# Recognition of 6,7-dimethyl-8-ribityllumazine synthase by a minibinder

The target was a bacterial 6,7-dimethyl-8-ribityllumazine synthase.

Target sequence: MLKASKIKTTTATGGRFAIVASTYNAKYVDAMLRAAQAELKKAKAESVEIIRVPGAYEIPVVATKLARTQLPSLSAIICLGVILRGATTHAEHIGSAVSNALMQIQLQHEIPVIHEVLLLENEQQAKERCLGKEFNRGTEAAQTALEMARVIQKLNLSGSL

Starting binder sequence: DVFNPAEREQLKVEILAYKDMKVLAYNLQQSEDASPTERAILQLIIDYLQQLALTNESVLRNPKVTKEEVAERREKALAKFIRKLIEVLAAQ

In silico complex, binder last:
């Protein structure tokens, strides 16, 4: 059970980040996006590129394109989306497909891909996870991205593992 | 002696090639037909390509990185790859 960490200001030097955020369920995704941007700005990220896509299913193709083509390599890619389950049984299939694709991108390119494409039962869950000022999955996504950027950087500098 | 602008552009081209080759090697490694030995060799290839890419990227991040430092890092990466490859083949 992963306990949500408190908001921390990481002192990692710079870092180049991208955020791929769906426009579907914009009320919630935009709130997470703003929180993630604020957290990366506070940590003094070197750059943050934001790319909007229609829905969660479109996130992986953009993430893989970024991982393949950005120079120098991105420090992490943050993926933000919200899938509300109640309308169709296909929501679980979409969520699973996205999760599997993001894991593969991460492994293929050895770049952290932060998965905050949320599969939620209803709007109350979305409000609870996306709209808070002090506790927000967008903020957590950025904090995780910053920490994983540091972890990968350390591993790369050691010339091992 | 440091890299000039034209040389830095060539380093970028090389990074993109290394990344494409890594993706290919990773995909081959995931094939149902890949043997354990083939997967081990492909992992060595992936690790080597990663080291080459990181070496070039270090130049892009820090203009003070010298050609001699890059050559030394490339030589060490190749030696490590060859040594590990011999170990994998000897274990057959």
């Amino acid at each position: 059970m992963l306990k949500a960490s408190k908001i921390k200001t990481t002192t990692a030097t710079g870092g180049r980040f991208a955020i791929v955020a769906s426009t579907y369920n914009a009320k919630y995704v935009d709130a997470m996006l703003r929180a993630a941007q604020a957290e990366l700005k506070k940590a003094k990220a070197e750059s943050v590129e934001i790319i909007r896509v229609p829905g969660a299913y479109e996130i992986p193709v953009v993430a893989t394109k970024l991982a393949r083509t950005q120079l120098p390599s991105l420090s992490a890619i943050i993926c933000l989306g919200v899938i509300l389950r109640g309308a169709t049984t296909h929501a679980e299939h979409i969520g699973s497909a996205v999760s599997n694709a993001l894991m593969q991108i991460q492994l293929q390119h050895e770049i952290p891909v932060i998965h905050e494409v949320l599969l939620l039962e209803n709007e109350q869950q979305a409000k609870e996870r996306c709209l808070g000022k002090e506790f927000n999955r967008g903020t957590e996504a950025a904090q995780t991205a910053l920490e994983m950027a540091r972890v990968i950087q350390k591993l790369n500098l050691s010339g091992s593992l | 002696d440091v890299f000039n602008p034209a040389e830095r552009e060539q380093l970028k081209v090389e990074i993109l090639a290394y990344k494409d080759m890594k993706v290919l090697a990773y995909n081959l490694q995931q094939s149902e037909d890949a043997s354990p030995t083939e997967r081990a060799i492909l992992q060595l290839i992936i690790d080597y390509l990663q080291q080459l890419a990181l070496t070039n990227e270090s130049v892009l991040r820090n203009p003070k990185v010298t050609k001699e430092e890059v050559a030394e890092r490339r030589e060490k990466a190749l030696a490590k790859f060859i040594r590990k490859l011999i170990e994998v083949l000897a274990a057959q």

All structures and binding outcomes described here were predicted computationally, not measured in an assay.

## 1. E32P

Binder Glu32 lay in the loop between helices 1 and 2 and had no stable contact with the target. Applied to this binder, E32P was predicted to benefit binding, and the variant became the parent sequence, the basis for further mutation.

Pro32 also stayed clear of the target. Elsewhere, binder Lys22 gained a salt bridge to target Glu110, and binder Tyr26 stopped packing against target Gln104. Proline restricts the backbone, so it may have helped by steadying the connection between the helices.

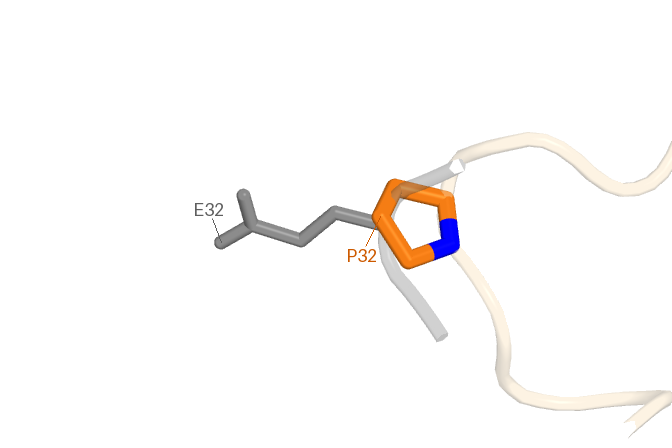
The E32P site, with the old side chain in gray and the new one in orange; target residues, blue in the close-ups, are too distant to appear here. The close-ups each come from a single predicted structure, whose polar contacts are dashed; the description keeps to bonds found in a majority of the models.

## 2. A53K

Ala53, in binder helix 2, had no lasting partner on the target. Predicted affinity for A53K showed an improvement over the parent sequence, and the mutation was kept.

Lys53 formed a hydrogen bond to target Ser73, while binder Lys19 and Val23 gained packing against target Arg68 and His109, respectively. A long, flexible side chain probably suited this position by reaching a target loop that alanine could not.

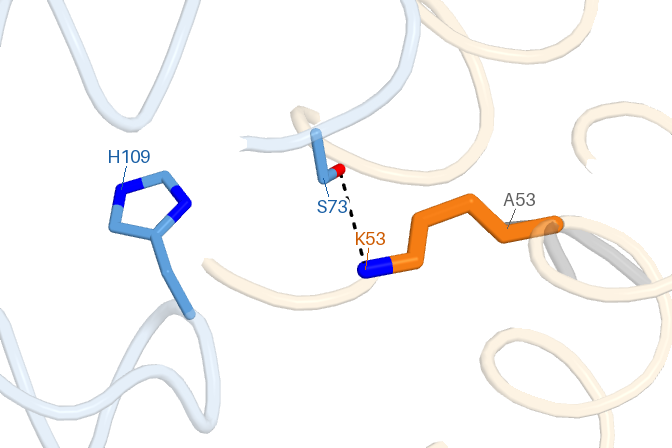
A53K beside target Ser73 and His109.

## 3. Y18I

Binder Tyr18 sat in helix 1 without engaging the target. With Y18I, computed affinity held about level, and the parent sequence was left unchanged.

Ile18 found no partner either. The hydrogen bond from binder Lys53 to target Ser73 disappeared at no evident cost, suggesting that this bond mattered little in itself.

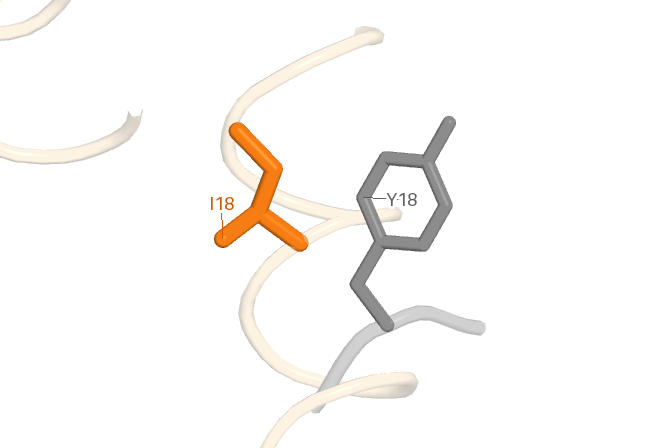
The Y18I site, with no target residue near enough to be drawn.

## 4. I46R

Ile46, in binder helix 2, only grazed target Glu110. In this binder, I46R sharply reduced predicted binding and was not adopted.

The variant could not be placed reliably on the target, so no contacts explained the loss. Arginine might seem a natural partner for glutamate, but a nearby opposite charge was evidently not enough in this sequence background.

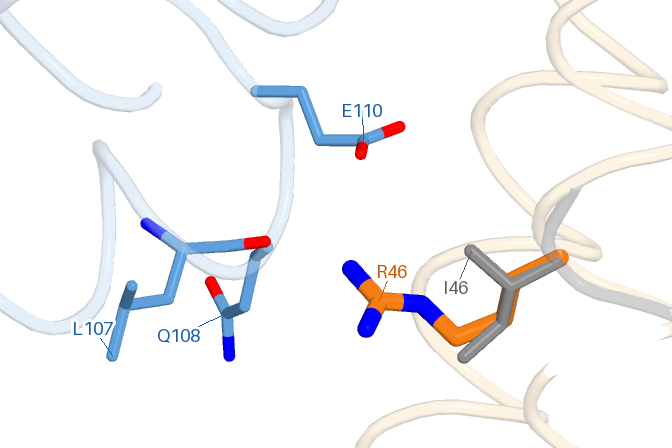
I46R superimposed on the parent pose, with target Leu107, Gln108 and Glu110.

## 5. L60G

Binder Leu60, near the end of helix 2, brushed target Pro72. One would expect the L60G variant, from the modelling, to bind far more weakly than the parent sequence, and it was discarded.

Gly60 made no stable contact. Binder Glu57 lost its packing against target Pro72 and its hydrogen bond to the backbone of target Ser73, and binder Lys53 also let go of that serine. Leucine may have supported this end of the helix, which glycine, flexible and lacking a side chain, would do poorly.

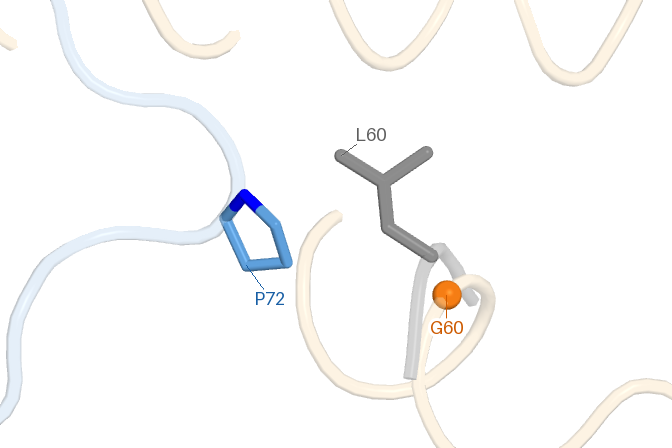
L60G next to target Pro72.

## 6. L16Q/Q51E/E57Y

In helix 1, binder Leu16 rested against target Thr69 and Leu71. In helix 2, binder Gln51 touched target Ser160, while binder Glu57 packed against target Pro72 and Ser73 and hydrogen-bonded to the serine's side chain and backbone. Set against the parent sequence, L16Q/Q51E/E57Y was far inferior in predicted binding and was dropped.

No dependable binding mode emerged. Making a hydrophobic contact polar, adding a negative charge, or replacing a hydrogen-bonding carboxylate with a bulky ring could each have contributed.

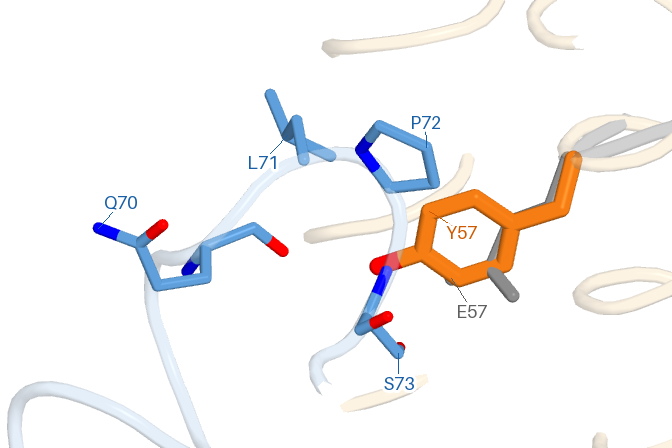
E57Y overlaid on the parent pose, near target Gln70, Leu71, Pro72 and Ser73.

## 7. A40K/I46R/K53M

All three positions lay in binder helix 2: Ala40 had no stable contact, Ile46 grazed target Glu110, and Lys53 hydrogen-bonded to target Ser73. Applied together, A40K/I46R/K53M was predicted to be beneficial for binding, and all three mutations entered the parent sequence.

Arg46 donated a hydrogen bond to the backbone of target Leu107, Met53 lightly touched target Ser73, and Lys40 stayed unengaged. Binder Asn27 lost its hydrogen bond to target Gln108. Since I46R alone had fared badly, its effect apparently depended on its companions. Removing the positive charge at position 53 may have made one at 46 acceptable, but no single mutation could be credited.

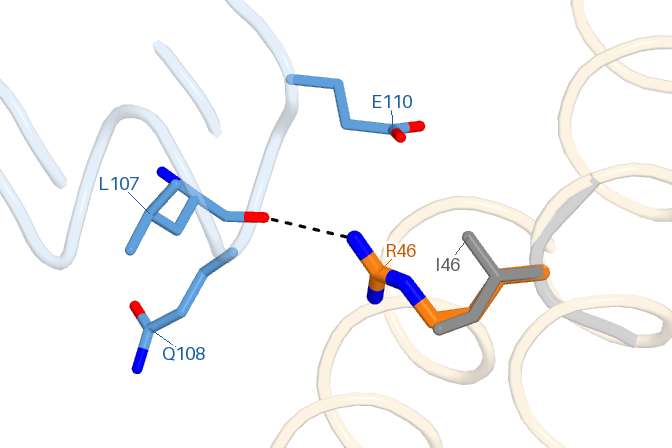
I46R with target Leu107, Gln108 and Glu110, the previous binder superimposed on the new pose.

## 8. K22R/Y26F/E87A

In helix 1, binder Lys22 formed a salt bridge with target Glu110, and binder Tyr26 hydrogen-bonded to target Gln104 while lying against target Leu107 and Gln108. Binder Glu87, in helix 3, had no partner. Predicted affinity for K22R/Y26F/E87A declined from that of the parent sequence, which was retained.

Arg22 preserved the salt bridge, Phe26 preserved the ring packing, and Ala87 made no contact. The missing tyrosine hydroxyl, and with it the bond to target Gln104, was a plausible cause, though not an isolated one.

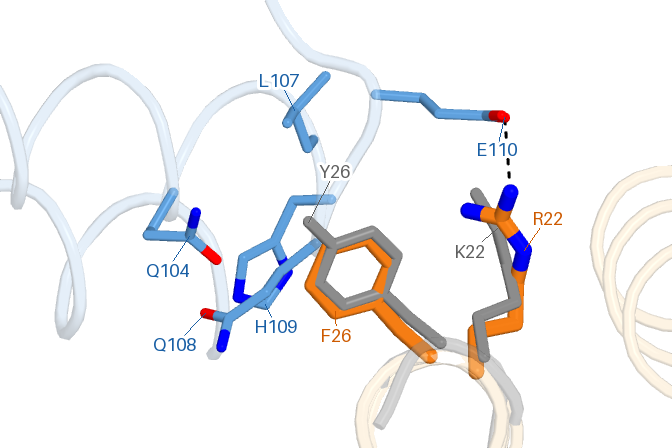
Y26F and K22R facing target Gln104, Leu107, Gln108, His109 and Glu110.

## 9. K22R/L24E/Y26F

Binder Lys22 and Tyr26, the partners of target Glu110 and Gln104, were mutated along with binder Leu24, a helix 1 residue with no stable target contact. As a result of K22R/L24E/Y26F, computed affinity fell steeply, and the variant was set aside.

Its position on the target was too uncertain to assign contacts. The larger loss than in variant 8 pointed toward L24E. If Leu24 helped hold the binder's helices together, a charge there could have disturbed the fold.

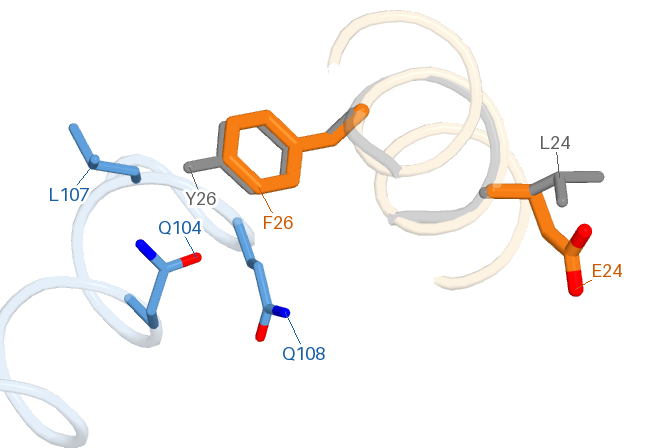
Y26F and L24E laid over the parent pose, with target Gln104, Leu107 and Gln108.

## 10. V2T/K22R/Y26F

The same mutations opposite target Glu110 and Gln104 were combined with one at binder Val2, which sat unengaged in the N-terminal loop. In this binder, V2T/K22R/Y26F reduced predicted binding and was not carried forward.

Thr2 made no contact, Arg22 kept the salt bridge, and Phe26 again packed without bonding to target Gln104. Binder Asp47 no longer lay near the like charge of target Glu110, but any relief was insufficient. The repeated decline implicated the shared K22R/Y26F pair without separating its members.

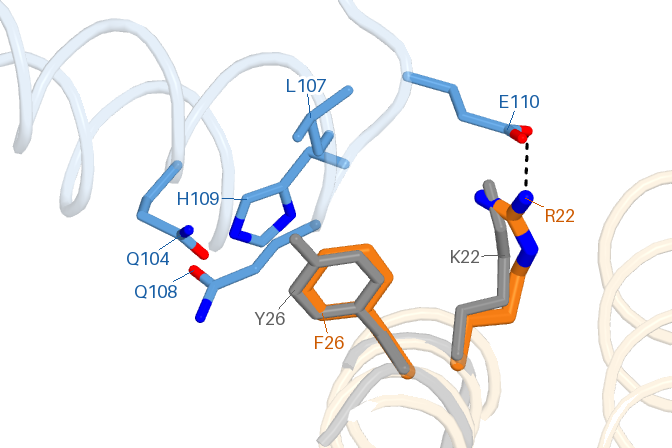
Y26F and K22R alongside target Gln104 and the stretch from Leu107 to Glu110.

## 11. Q51S/M53F/K84H

In the parent sequence, binder Gln51 hydrogen-bonded to the backbone of target Asn156, binder Met53 skimmed target Ser73, and binder Lys84 in helix 3 had no partner. One would expect Q51S/M53F/K84H, on the prediction, to bind more weakly, and it was not kept.

Ser51 lost the hydrogen bond, Phe53 still only skimmed the serine, and His84 remained unengaged. The decline came even though binder Asn27 regained its bond to target Gln108 and binder Asp47 was no longer close to target Glu110. Serine was probably too short to replace glutamine, although the other mutations may have contributed.

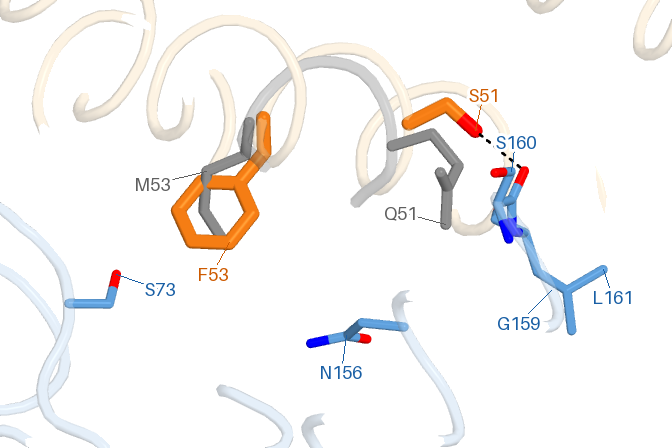
Q51S and M53F with target Ser73, Asn156, Gly159, Ser160 and Leu161.

## 12. L60K

Binder Leu60, in marginal contact with target Pro72, was replaced by lysine. Set against the parent sequence, L60K was much inferior in computed binding and was rejected.

No reliable complex was obtained. Lysine is long and readily forms helices, so this result and that of L60G together suggested a need for leucine's hydrophobic shape, perhaps for packing within the binder.

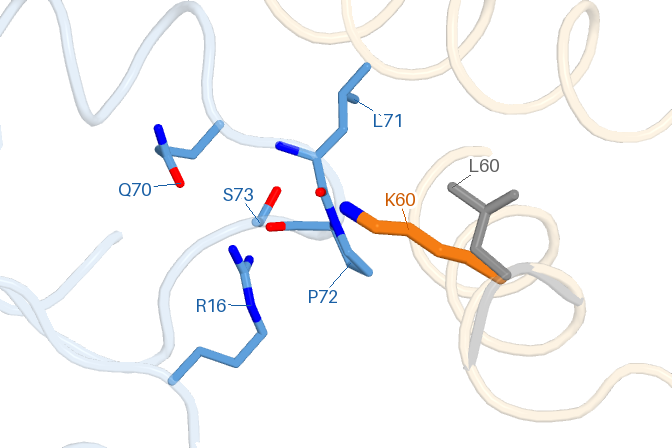
L60K superimposed on the parent pose, among target Arg16, Gln70, Leu71, Pro72 and Ser73.

## 13. K22Y/L60F/R61K

Binder Lys22 paired with target Glu110, while at the end of helix 2 binder Leu60 brushed target Pro72 and binder Arg61 packed against it. Applied to this binder, K22Y/L60F/R61K was predicted to be highly detrimental to binding, and the parent sequence stood.

The variant had no well-defined placement. Tyrosine could not have preserved the salt bridge, and the other mutations may have spoiled the fit around the proline, but their shares of the loss were unknown.

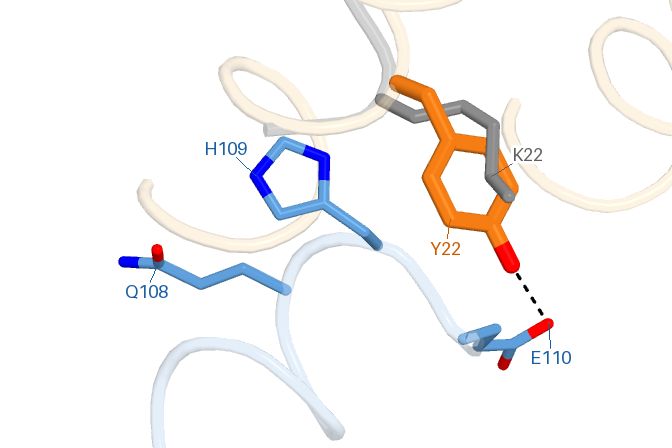
K22Y near target Gln108, His109 and Glu110.

## 14. E69Q

Glu69, in binder helix 3, had no persistent contact with the target. Predicted affinity for E69Q showed no real departure from the parent sequence, and the mutation was not taken up.

Gln69 was equally unengaged, so the negative charge at this position appeared to be dispensable.

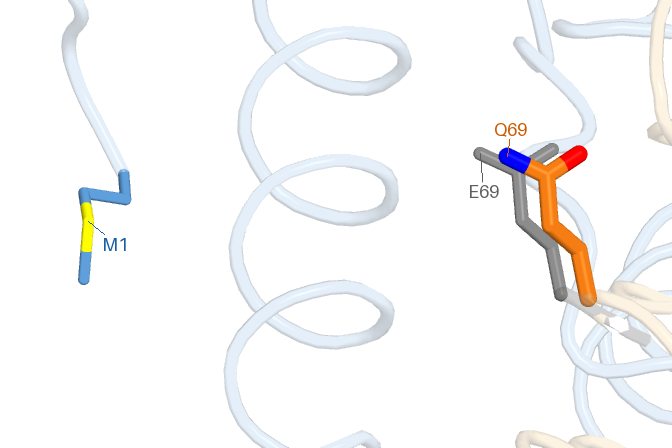
E69Q with target Met1.

## 15. K80V

Binder Lys80 reached from helix 3 to hydrogen-bond with the backbone of target Gly159. After K80V, modelled affinity held roughly steady, and the parent sequence stayed as it was.

Val80 packed against target Leu161 instead, and binder Arg83 bonded to that leucine's backbone. Binder Arg46 gained packing against target Glu110, while binder Gln50 lost its hydrogen bond to target Asn156. The gains and losses may have cancelled, with the target's C-terminal end accepting either polar or hydrophobic contact.

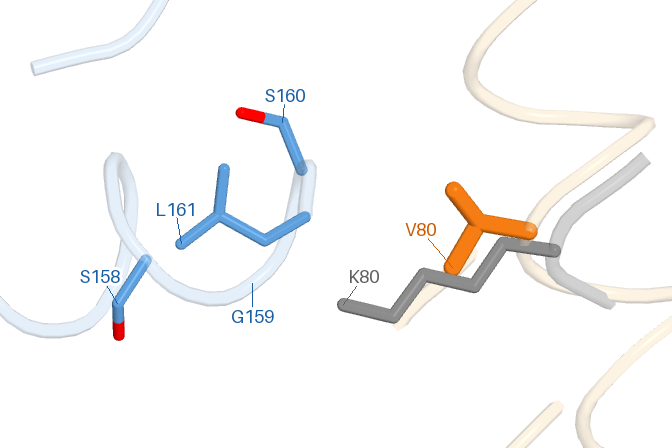
K80V beside target Ser158, Gly159, Ser160 and Leu161.

## 16. K19H/R61Y/N62L

Binder Lys19, in helix 1, hydrogen-bonded to target Ser73 and the backbones of target Ala67 and Gln70, and lay against target Arg68. Binder Arg61 rested on target Pro72, and the adjoining binder loop residue Asn62 had no partner. In this binder, K19H/R61Y/N62L greatly reduced predicted binding and was discarded.

No trustworthy contacts could be assigned. Histidine lacks lysine's reach and its ammonium group, which can donate hydrogen bonds in several directions. K19H was therefore a likely contributor, although it was not tested alone.

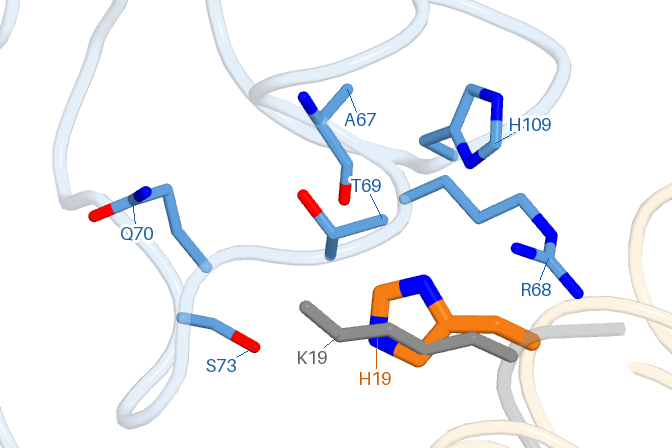
K19H among target Ala67, Arg68, Thr69, Gln70, Ser73 and His109.

## 17. L16Q

Binder Leu16, which lay against target Thr69 and Leu71, was mutated on its own. One would expect the L16Q variant, as modelled, to bind much more weakly than the parent sequence, and leucine was retained.

The variant settled into no convincing pose. Glutamine is similar to leucine in size, but its polar amide was probably a poor partner for target Leu71. This mutation could have sufficed for the loss in variant 6, leaving the effects of Q51E and E57Y unresolved.

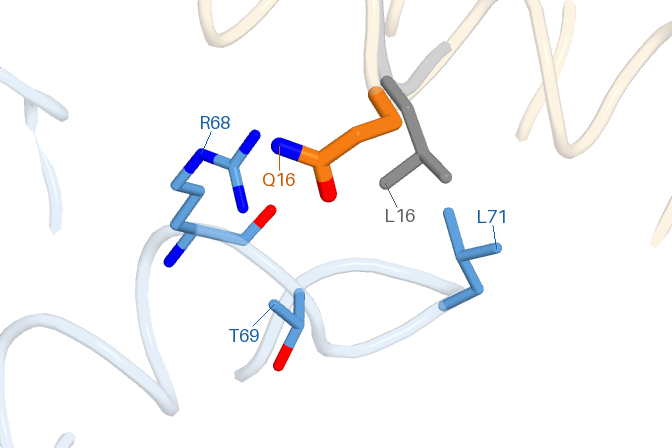
L16Q overlaid on the parent pose, with target Arg68, Thr69 and Leu71.

## 18. R61A

Binder Arg61, packed against target Pro72, was shortened to alanine. Compared with the parent sequence, R61A was inferior in predicted binding and was not adopted.

Ala61 no longer reached the target, and binder Gln50 lost its hydrogen bond to target Asn156. The arginine had formed no salt bridge with the target, so its value probably lay in covering the proline ring.

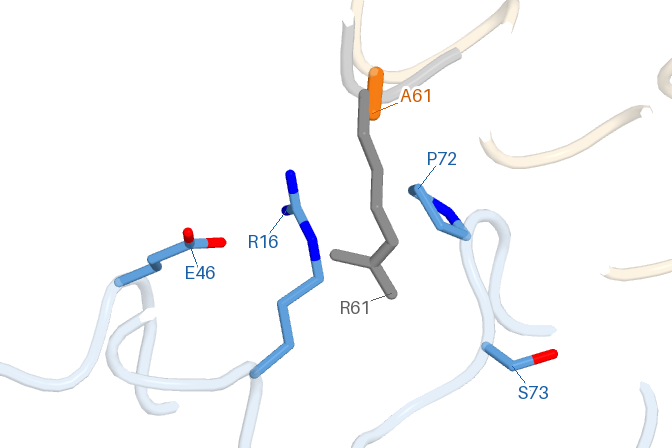
R61A with target Arg16, Glu46, Pro72 and Ser73.

## The final design and what the target favored

The best design was variant 7, which differed from the start by E32P/A40K/I46R/A53M. It was predicted to bind far better than the starting binder, and its interface was modelled with confidence.

Final binder sequence: DVFNPAEREQLKVEILAYKDMKVLAYNLQQSPDASPTERKILQLIRDYLQQLMLTNESVLRNPKVTKEEVAERREKALAKFIRKLIEVLAAQ

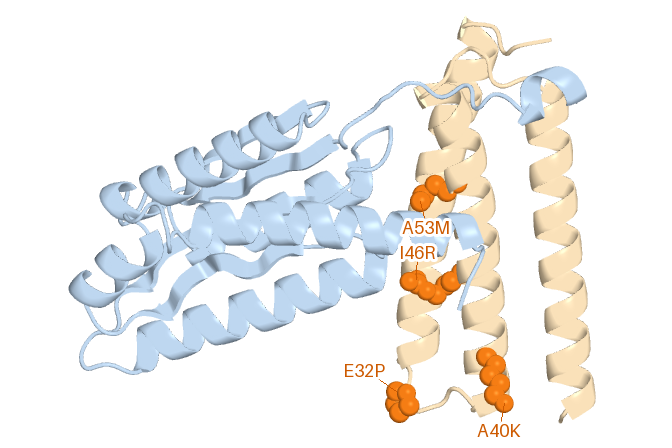
The whole final complex, with the target in pale blue, the binder in pale orange, and side chains that differ from the start as orange spheres.

The predictions favored a binder that held the target's Ala67 to Ser73 segment with two helices. From helix 1, binder Lys12, Ile15 and Leu16 covered target Leu71, with a hydrophobic side chain at 16 especially important. Binder Lys19 supplied a long hydrogen-bond donor, and binder Asp20 an acidic partner for target Arg68. From helix 2, binder Glu57 hydrogen-bonded to target Ser73, and the long side chain of binder Arg61 covered target Pro72.

Along target Gln104 to Glu110, the favored binder presented a positive charge at 22, a small hydrophobic residue at 23, and a hydroxyl-bearing ring at 26. Arginine at 46 was favored only in company with binder Lys40 and Met53. Binder Gln50 and Gln51 offered amides long enough to bond with target Asn156, against which binder Leu54 packed.

Beyond the direct contacts, the predictions favored proline at binder position 32 and leucine at 60, and were indifferent to the mutations tried at 18, 69 and 80. They argued against glutamine at 16, glycine or lysine at 60, and alanine at 61. Less certainly, because these came only in combinations, they also disfavored replacing Lys19, placing a charge at 24, shortening Gln51, and making the seemingly conservative pair K22R/Y26F.